Scientist: The target is a DUF1963 domain-containing protein from Pseudomonas.

Target sequence: MSTQAETLWNQLCADAGVDPQQRMAARRAILASTEALDANVYRPDDNDPDAEELDMGDAKVLFLGPFEAPVEWDAAEREEFFDDADPALFFNARLEAEAEPGTPAFFVPEVGDFLAVMDAGKIQMYFLHDWREDNDGCTCVLIRDDIQL

Starting minibinder: SEEEIQKALEKYKDKDRPVRFKYVALSLLGGGEGLSPQQKAYIYYNIKQFLKDNPNASDEEVIEFVKKLVQ

In silico complex, binder last:
């Protein structure tokens, strides 16, 4: 990893309050995991909603299971988080861009990104609803989008 | 229509095959009007994966895949 890439990584980790060595080890484990699925991430163009989406690049997604709302949430908190979407379509996952930090293709996730995930020979679309960094990686809540054309 | 397919192929002749055939698919779907960004990405990634799995596919074979995909 170049000095510029180390600087970027250290800054990203400092901004998130995570240890850069532990976070890099977590990234490497996810990228090497046989349980992780291949994916591509797309980002809507905020400046021109009619423009083609931005192809952010290849990623690995490690699914952790269904999202379960904390038991302490009341009905208003559940409605705010789930909005008009079916809670059964929400999943916890770890997401890592495949490109190396410091390269032009490297990206960090944003709310509003969507994913094309290869699962058992089929493409399944997901919407990135929420994400956070911790020492174990980038943890996301993904909404499954059962595409109809 | 076959006319729309040929227009898209000519218009995007300088693009990579996955991009060219994405636009073929979009032309068959009314130019993509009313499709969400997720629907457009779904089309693109399916075509990209088909071409990865079938690197020697003819244009006709890819067109048939696209027709089934958007059907």
């Amino acid at each position: 990893m170049s000095t510029q890439a180390e600087t970027l990584w250290n800054q990203l980790c400092a901004d998130a309050g995570v240890d850069p060595q532990q976070r890099m080890a977590a990234r490497r484990a996810i990228l090497a995991s046989t349980e992780a699925l291949d994916a591509n991430v797309y980002r809507p163009d905020d400046n021109d909603p009619d423009a083609e989406e931005l192809d952010m690049g290849d990623a690995k997604v490690l699914f952790l299971g269904p999202f379960e709302a904390p038991v302490e949430w009341d009905a208003a908190e559940r409605e705010e988080f789930f909005d008009d979407a079916d809670p059964a379509l929400f999943f916890n996952a770890r997401l890592e861009a495949e490109a190396e930090p410091g390269t032009p293709a490297f990206f960090v996730p944003e709310v509003g990104d969507f994913l094309a995930v290869m699962d058992a020979g089929k493409i399944q679309m997901y919407f990135l609803h929420d994400w956070r960094e911790d020492n174990d990686g980038c943890t996301c809540v993904l909404i499954r989008d059962d595409i109809q054309l | 229509s076959e006319e729309e397919i040929q227009k898209a192929l000519e218009k995007y002749k300088d693009k990579d095959r996955p991009v060219r055939f994405k636009y073929v698919a979009l032309s068959l779907l009314g130019g993509g009007e009313g499709l969400s960004p997720q629907q457009k990405a779904y089309i693109y990634y399916n075509i990209k994966q088909f071409l990865k799995d079938n690197p020697n596919a003819s244009d006709e074979e890819v067109i048939e895949f696209v027709k089934k995909l958007v059907q």

Colleague: All the structures and binding effects we discuss are computed predictions, not measurements.

Scientist: The first round puts isoleucine in place of the binder's Gln39, which touches the target's Ile147 and Leu149 and hydrogen-bonds to its Gln148 backbone. True or false: predicted binding is looser than at the start.

Colleague: True, and no reliable bound arrangement emerges. Isoleucine's side chain cannot make that hydrogen bond, which may explain the loss.

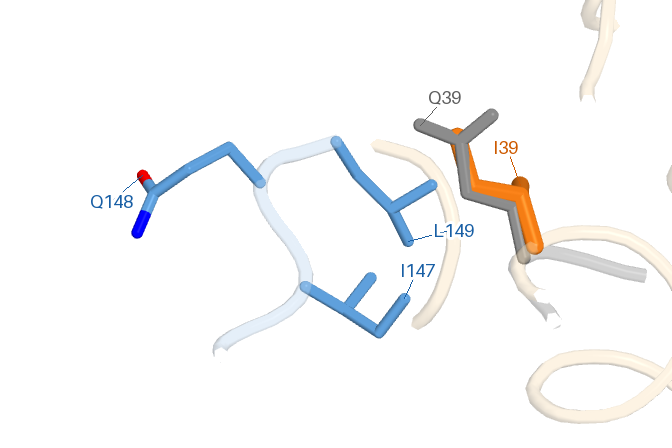
Isoleucine (orange) in place of Gln39 (gray), with target residues Ile147, Gln148 and Leu149 (blue). In every panel, a dashed line is a polar contact in that particular model; the text follows the consensus of the predictions, so the two can differ.

Scientist: Next is glutamine in place of Asn46, which rests against the target's Ile123. Is this a stronger binder?

Colleague: No, it's predicted to be weaker, and its placement is uncertain. There may be little room for a longer side chain here.

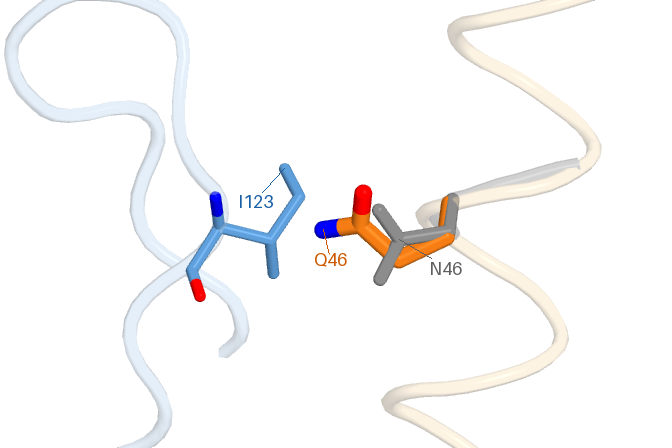
Glutamine in place of Asn46, overlaid on the earlier pose beside target Ile123.

Scientist: Methionine in place of Tyr44, which lies against the target's Tyr42: keep or toss, binding-wise?

Colleague: Either. Predicted binding is about the same, so tyrosine stays. Methionine makes no steady contact, suggesting the ring's contact contributes little.

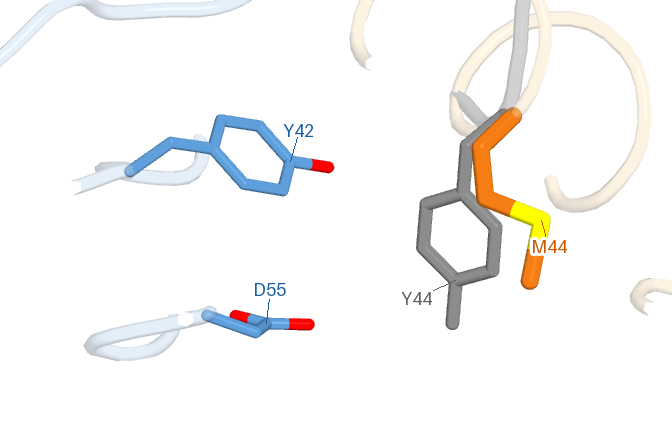
Methionine in place of Tyr44, with target Tyr42 and Asp55.

Scientist: Now arginine in place of the binder's own Tyr42, which nestles among the target's Ile123, Met125, Ile147 and Leu149. True or false: it binds less tightly.

Colleague: True, by prediction, and it finds no convincing fit. That hydrophobic patch probably suits an aromatic ring better than a charged group, which is costly to bury.

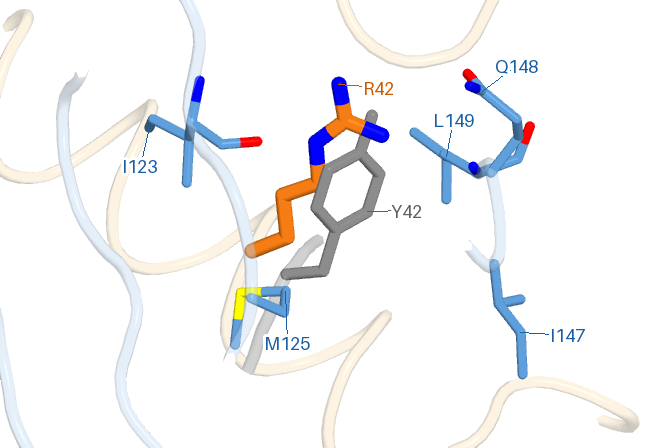
Arginine in place of binder Tyr42, with target Ile123, Met125, Ile147, Gln148 and Leu149.

Scientist: What about valine in place of Gln38, which contacts the target's Phe114? Is that a stronger binder?

Colleague: No, it's modelled as weaker, with no dependable pose. Valine is shorter, less suited to helices and lacks glutamine's polar tip, any of which could matter.

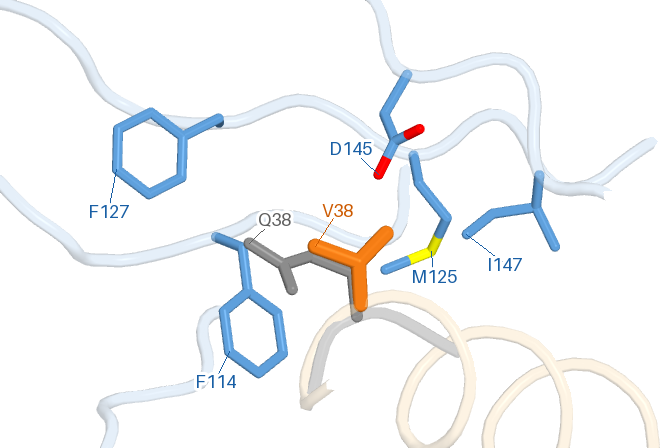
Valine in place of Gln38, overlaid on the earlier pose with target Phe114, Met125, Phe127, Asp145 and Ile147.

Scientist: Leucine in place of Tyr44, the neighbor of the target's Tyr42: keep or toss?

Colleague: Either. Computed binding hardly moves, so we stay with the starting design. Leucine only grazes that tyrosine, while the binder's Gln38 picks up the target's Phe127. Again, the ring at 44 seems dispensable.

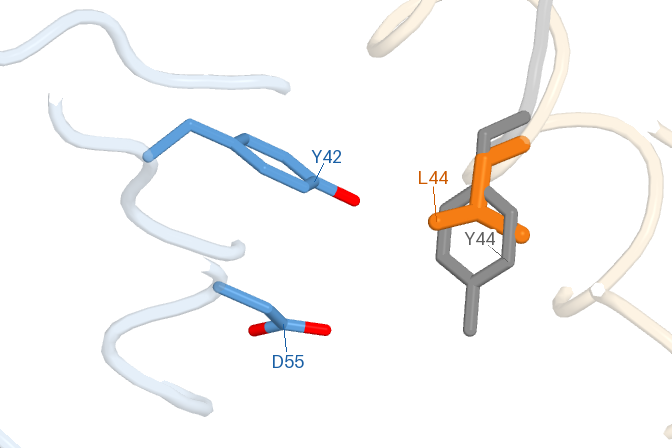
Leucine in place of Tyr44, with target Tyr42 and Asp55.

Scientist: This round has alanine in place of Lys40, which just brushes the target's Glu53. True or false: binding is looser.

Colleague: True in the prediction, which leaves the binder's position unsettled. So faint a contact hardly explains that, though losing a positive charge near an acidic surface might.

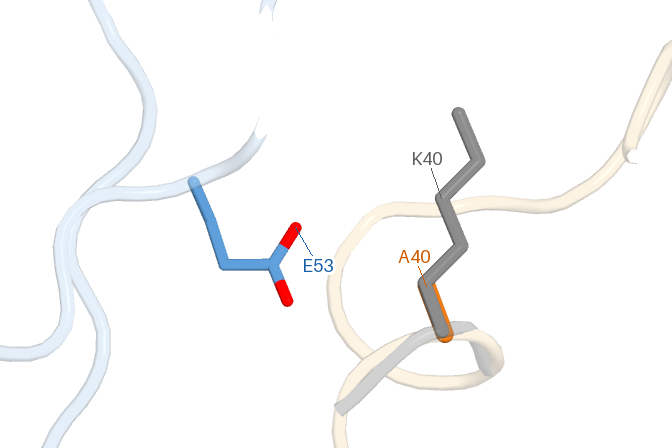
Alanine in place of Lys40, overlaid on the earlier pose with target Glu53.

Scientist: Take aspartate in place of Pro37, which sits against the target's Phe114. Is it a stronger binder?

Colleague: Yes, it's predicted to be stronger and becomes the best design so far. Asp37 still touches Phe114, and the binder's Tyr44 gains a hydrogen bond to the target's Asp55. Aspartate suits the start of a helix, here the third, which may help offset repulsion from the target's nearby Asp46.

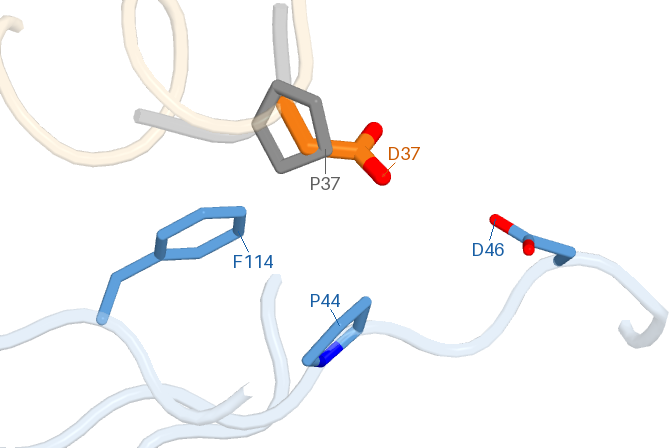
Aspartate in place of Pro37, with target Pro44, Asp46 and Phe114.

Scientist: On that design, we have leucine in place of Ala41, which meets the target's Tyr42. True or false: it binds less tightly than the best design so far.

Colleague: True, as modelled, and there is no trustworthy pose. Alanine probably fits a space against that ring too tight for leucine.

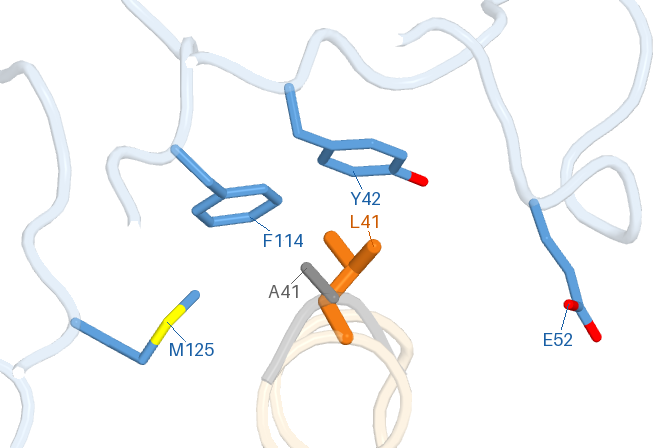
Leucine in place of Ala41, with target Tyr42, Glu52, Phe114 and Met125.

Scientist: And leucine in place of the new Asp37, which touches the target's Phe114 and lies near its Asp46? Is that stronger?

Colleague: No, it's predicted to be far weaker, with no clear placement, despite removing the like-charge pairing. Proline and aspartate both suit a helix's first turn, so local structure may matter more here than a greasy contact.

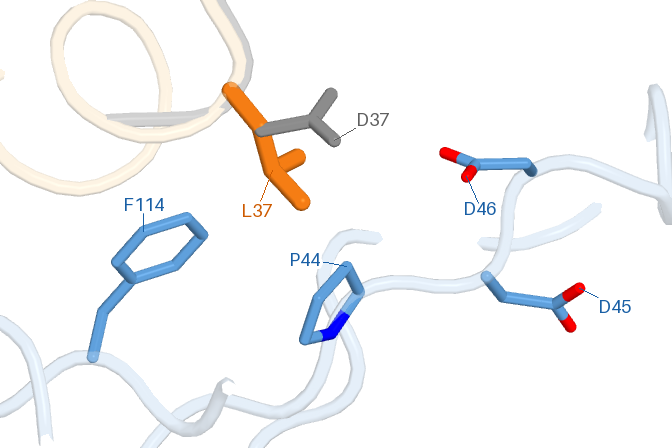
Leucine in place of Asp37, overlaid on the earlier pose with target Pro44, Asp45, Asp46 and Phe114.

Scientist: Glutamine in place of Ile43, which leans on the target's Leu149: keep or toss?

Colleague: Toss; expected binding worsens sharply, and the complex becomes uncertain. A polar amide is probably a poor substitute in that hydrophobic pairing.

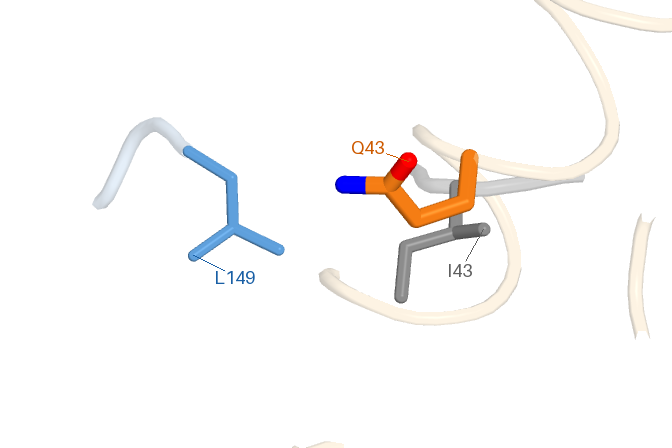
Glutamine in place of Ile43, with target Leu149.

Scientist: Now lysine in place of Asn46, which touches the target's Ile123. True or false: it binds less tightly.

Colleague: True, far less tightly by prediction, without a settled pose. Like glutamine, lysine may be too long, and it also brings a charge up to a hydrophobic residue.

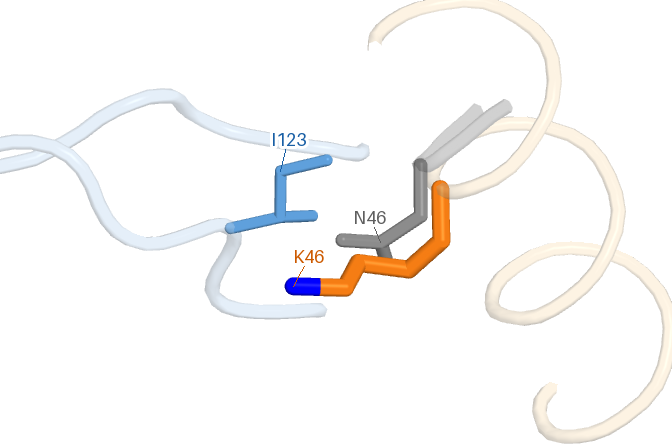
Lysine in place of Asn46, with target Ile123.

Scientist: In the binder's second helix comes valine in place of Tyr23, which hydrogen-bonds to the target's Glu52. Is this a stronger binder?

Colleague: No, it's expected to bind about as well, so Tyr23 stays. Valine has no lasting contact with the target. The lost bond may be worth little because water can replace it.

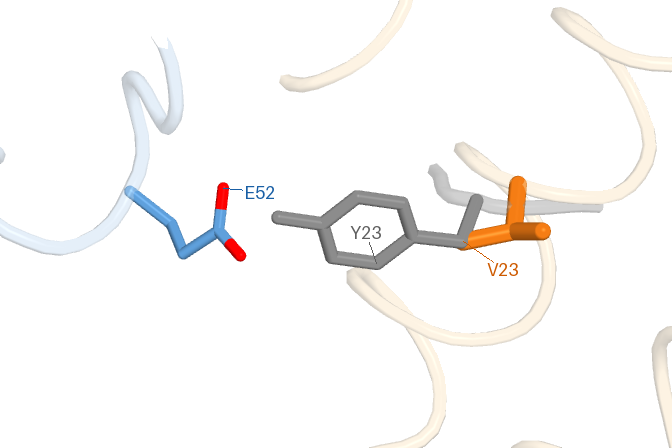
Valine in place of Tyr23, with target Glu52.

Scientist: Valine in place of Ala8, a first-helix residue with no steady target contact: keep or toss?

Colleague: Keep; predicted binding improves, and Val8 joins Asp37 in the best design so far. Valine makes no steady contact either, so the interface doesn't explain the gain. Better packing within the binder is one possibility.

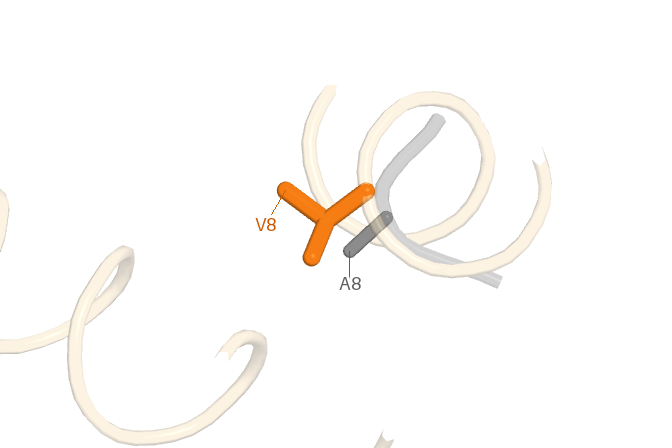
Valine in place of Ala8, with no target residue near enough to show.

Scientist: Next is phenylalanine in place of Gln49, which touches the target's Met118. True or false: binding is looser.

Colleague: False; it's predicted to be far tighter, and the change carries forward. Phe49 spreads across the target's Asp38, Ala39, Asn40, Met118 and Ile123. The binder's Tyr42 gains contact with that Ile123 too, and its Lys52 forms a salt bridge with the target's Asp58.

Meanwhile, the binder's Asp37 and Gln39 let go of the target's Phe114 and Ile147, respectively, and its Tyr44 loses the hydrogen bond to target Asp55. Burying a broad ring against a partly hydrophobic surface probably outweighs those losses.

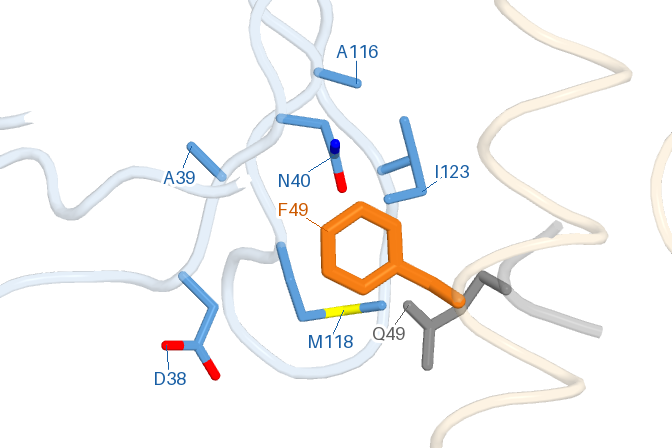
Phenylalanine in place of Gln49, with target Asp38, Ala39, Asn40, Ala116, Met118 and Ile123.

Scientist: Then lysine in place of Phe49, the ring covering that patch around the target's Asp38 and Met118. Is it stronger?

Colleague: No, it's computed to be far weaker. Of that patch, lysine keeps only Met118, though the binder's Gln39 regains the target's Ile147. Like glutamine, a flexible polar chain apparently cannot cover what the ring does.

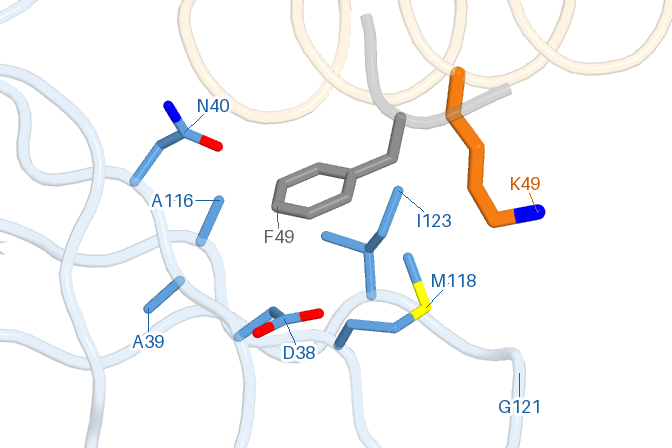
Lysine in place of Phe49, with target Asp38, Ala39, Asn40, Ala116, Met118, Gly121 and Ile123.

Scientist: Phenylalanine in place of Gln38, which now hydrogen-bonds to the target's Tyr42 as well as touching its Phe114: keep or toss?

Colleague: Toss; predicted binding worsens greatly. The ring does reach the target's Phe114, Met125, Tyr126, Phe127, Asp145 and Ile147, and the binder's Asp37, Gln39 and Tyr44 recover the contacts lost when Phe49 arrived.

But glutamine's hydrogen bond is gone, the binder's Lys22 loses its salt bridge to target Glu52, and Phe49 slips off target Ala39. The bulky ring may shift the whole binder, so touching more residues need not mean a better fit.

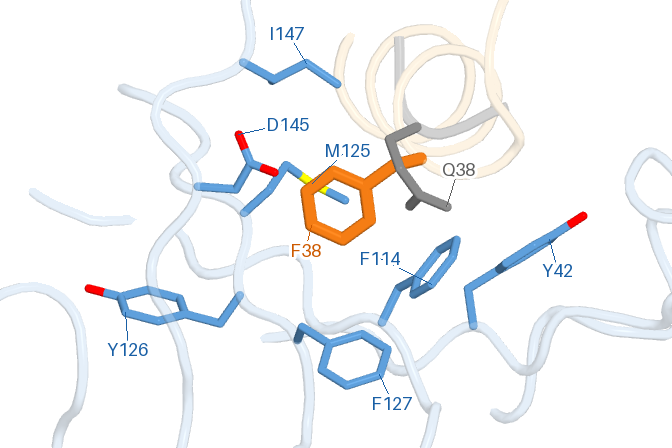
Phenylalanine in place of Gln38, with target Tyr42, Phe114, Met125, Tyr126, Phe127, Asp145 and Ile147.

Scientist: Which design is best overall?

Colleague: The one with valine in place of Ala8, aspartate in place of Pro37 and phenylalanine in place of Gln49. It is predicted to bind far better than the start, with a confidently modelled interface.

Final sequence: SEEEIQKVLEKYKDKDRPVRFKYVALSLLGGGEGLSDQQKAYIYYNIKFFLKDNPNASDEEVIEFVKKLVQ

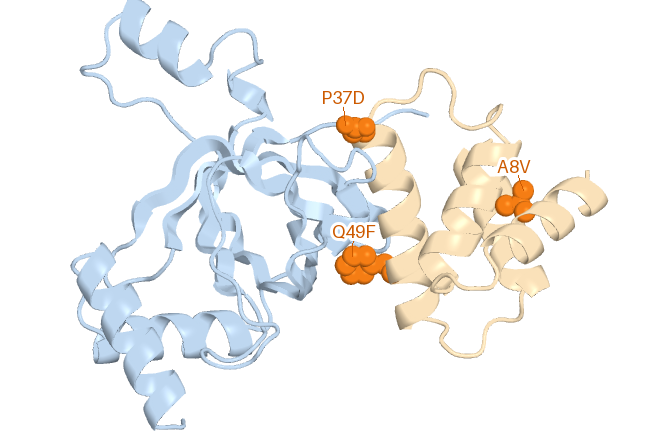
The final complex, with the target pale blue, the binder pale orange and its changed side chains Val8, Asp37 and Phe49 as orange spheres.

Scientist: So what does this target want from a binder?

Colleague: The predictions favor a third helix that covers the target's hydrophobic surface. That means an aromatic ring at binder position 49 over Met118 and Ile123, another at 42 among Ile123, Met125, Ile147 and Leu149, and a hydrophobic side chain at 43 against Leu149. Between these, the binder's compact Ala41 and Asn46 are preferred, while its Gln38 and Gln39 supply hydrogen bonds to the target's Tyr42 and Gln148 backbone.

Around them, the binder's Lys22, Lys48 and Lys52 pair with the target's Glu52, Asp55 and Asp58, and its Tyr45 lies across target Asn40, Tyr42 and Ala116 while hydrogen-bonding to Asp55, though no round tests those four positions. The predictions also favor the binder's Asp37, Lys40 and Val8, for less certain reasons, whereas positions 23 and 44 tolerate the changes tried.

They argue against charged or polar replacements at binder positions 42, 43 and 49, longer side chains at 41 and 46, and hydrophobic replacements at 37, 38 and 39, even with hydrophobic target residues close by.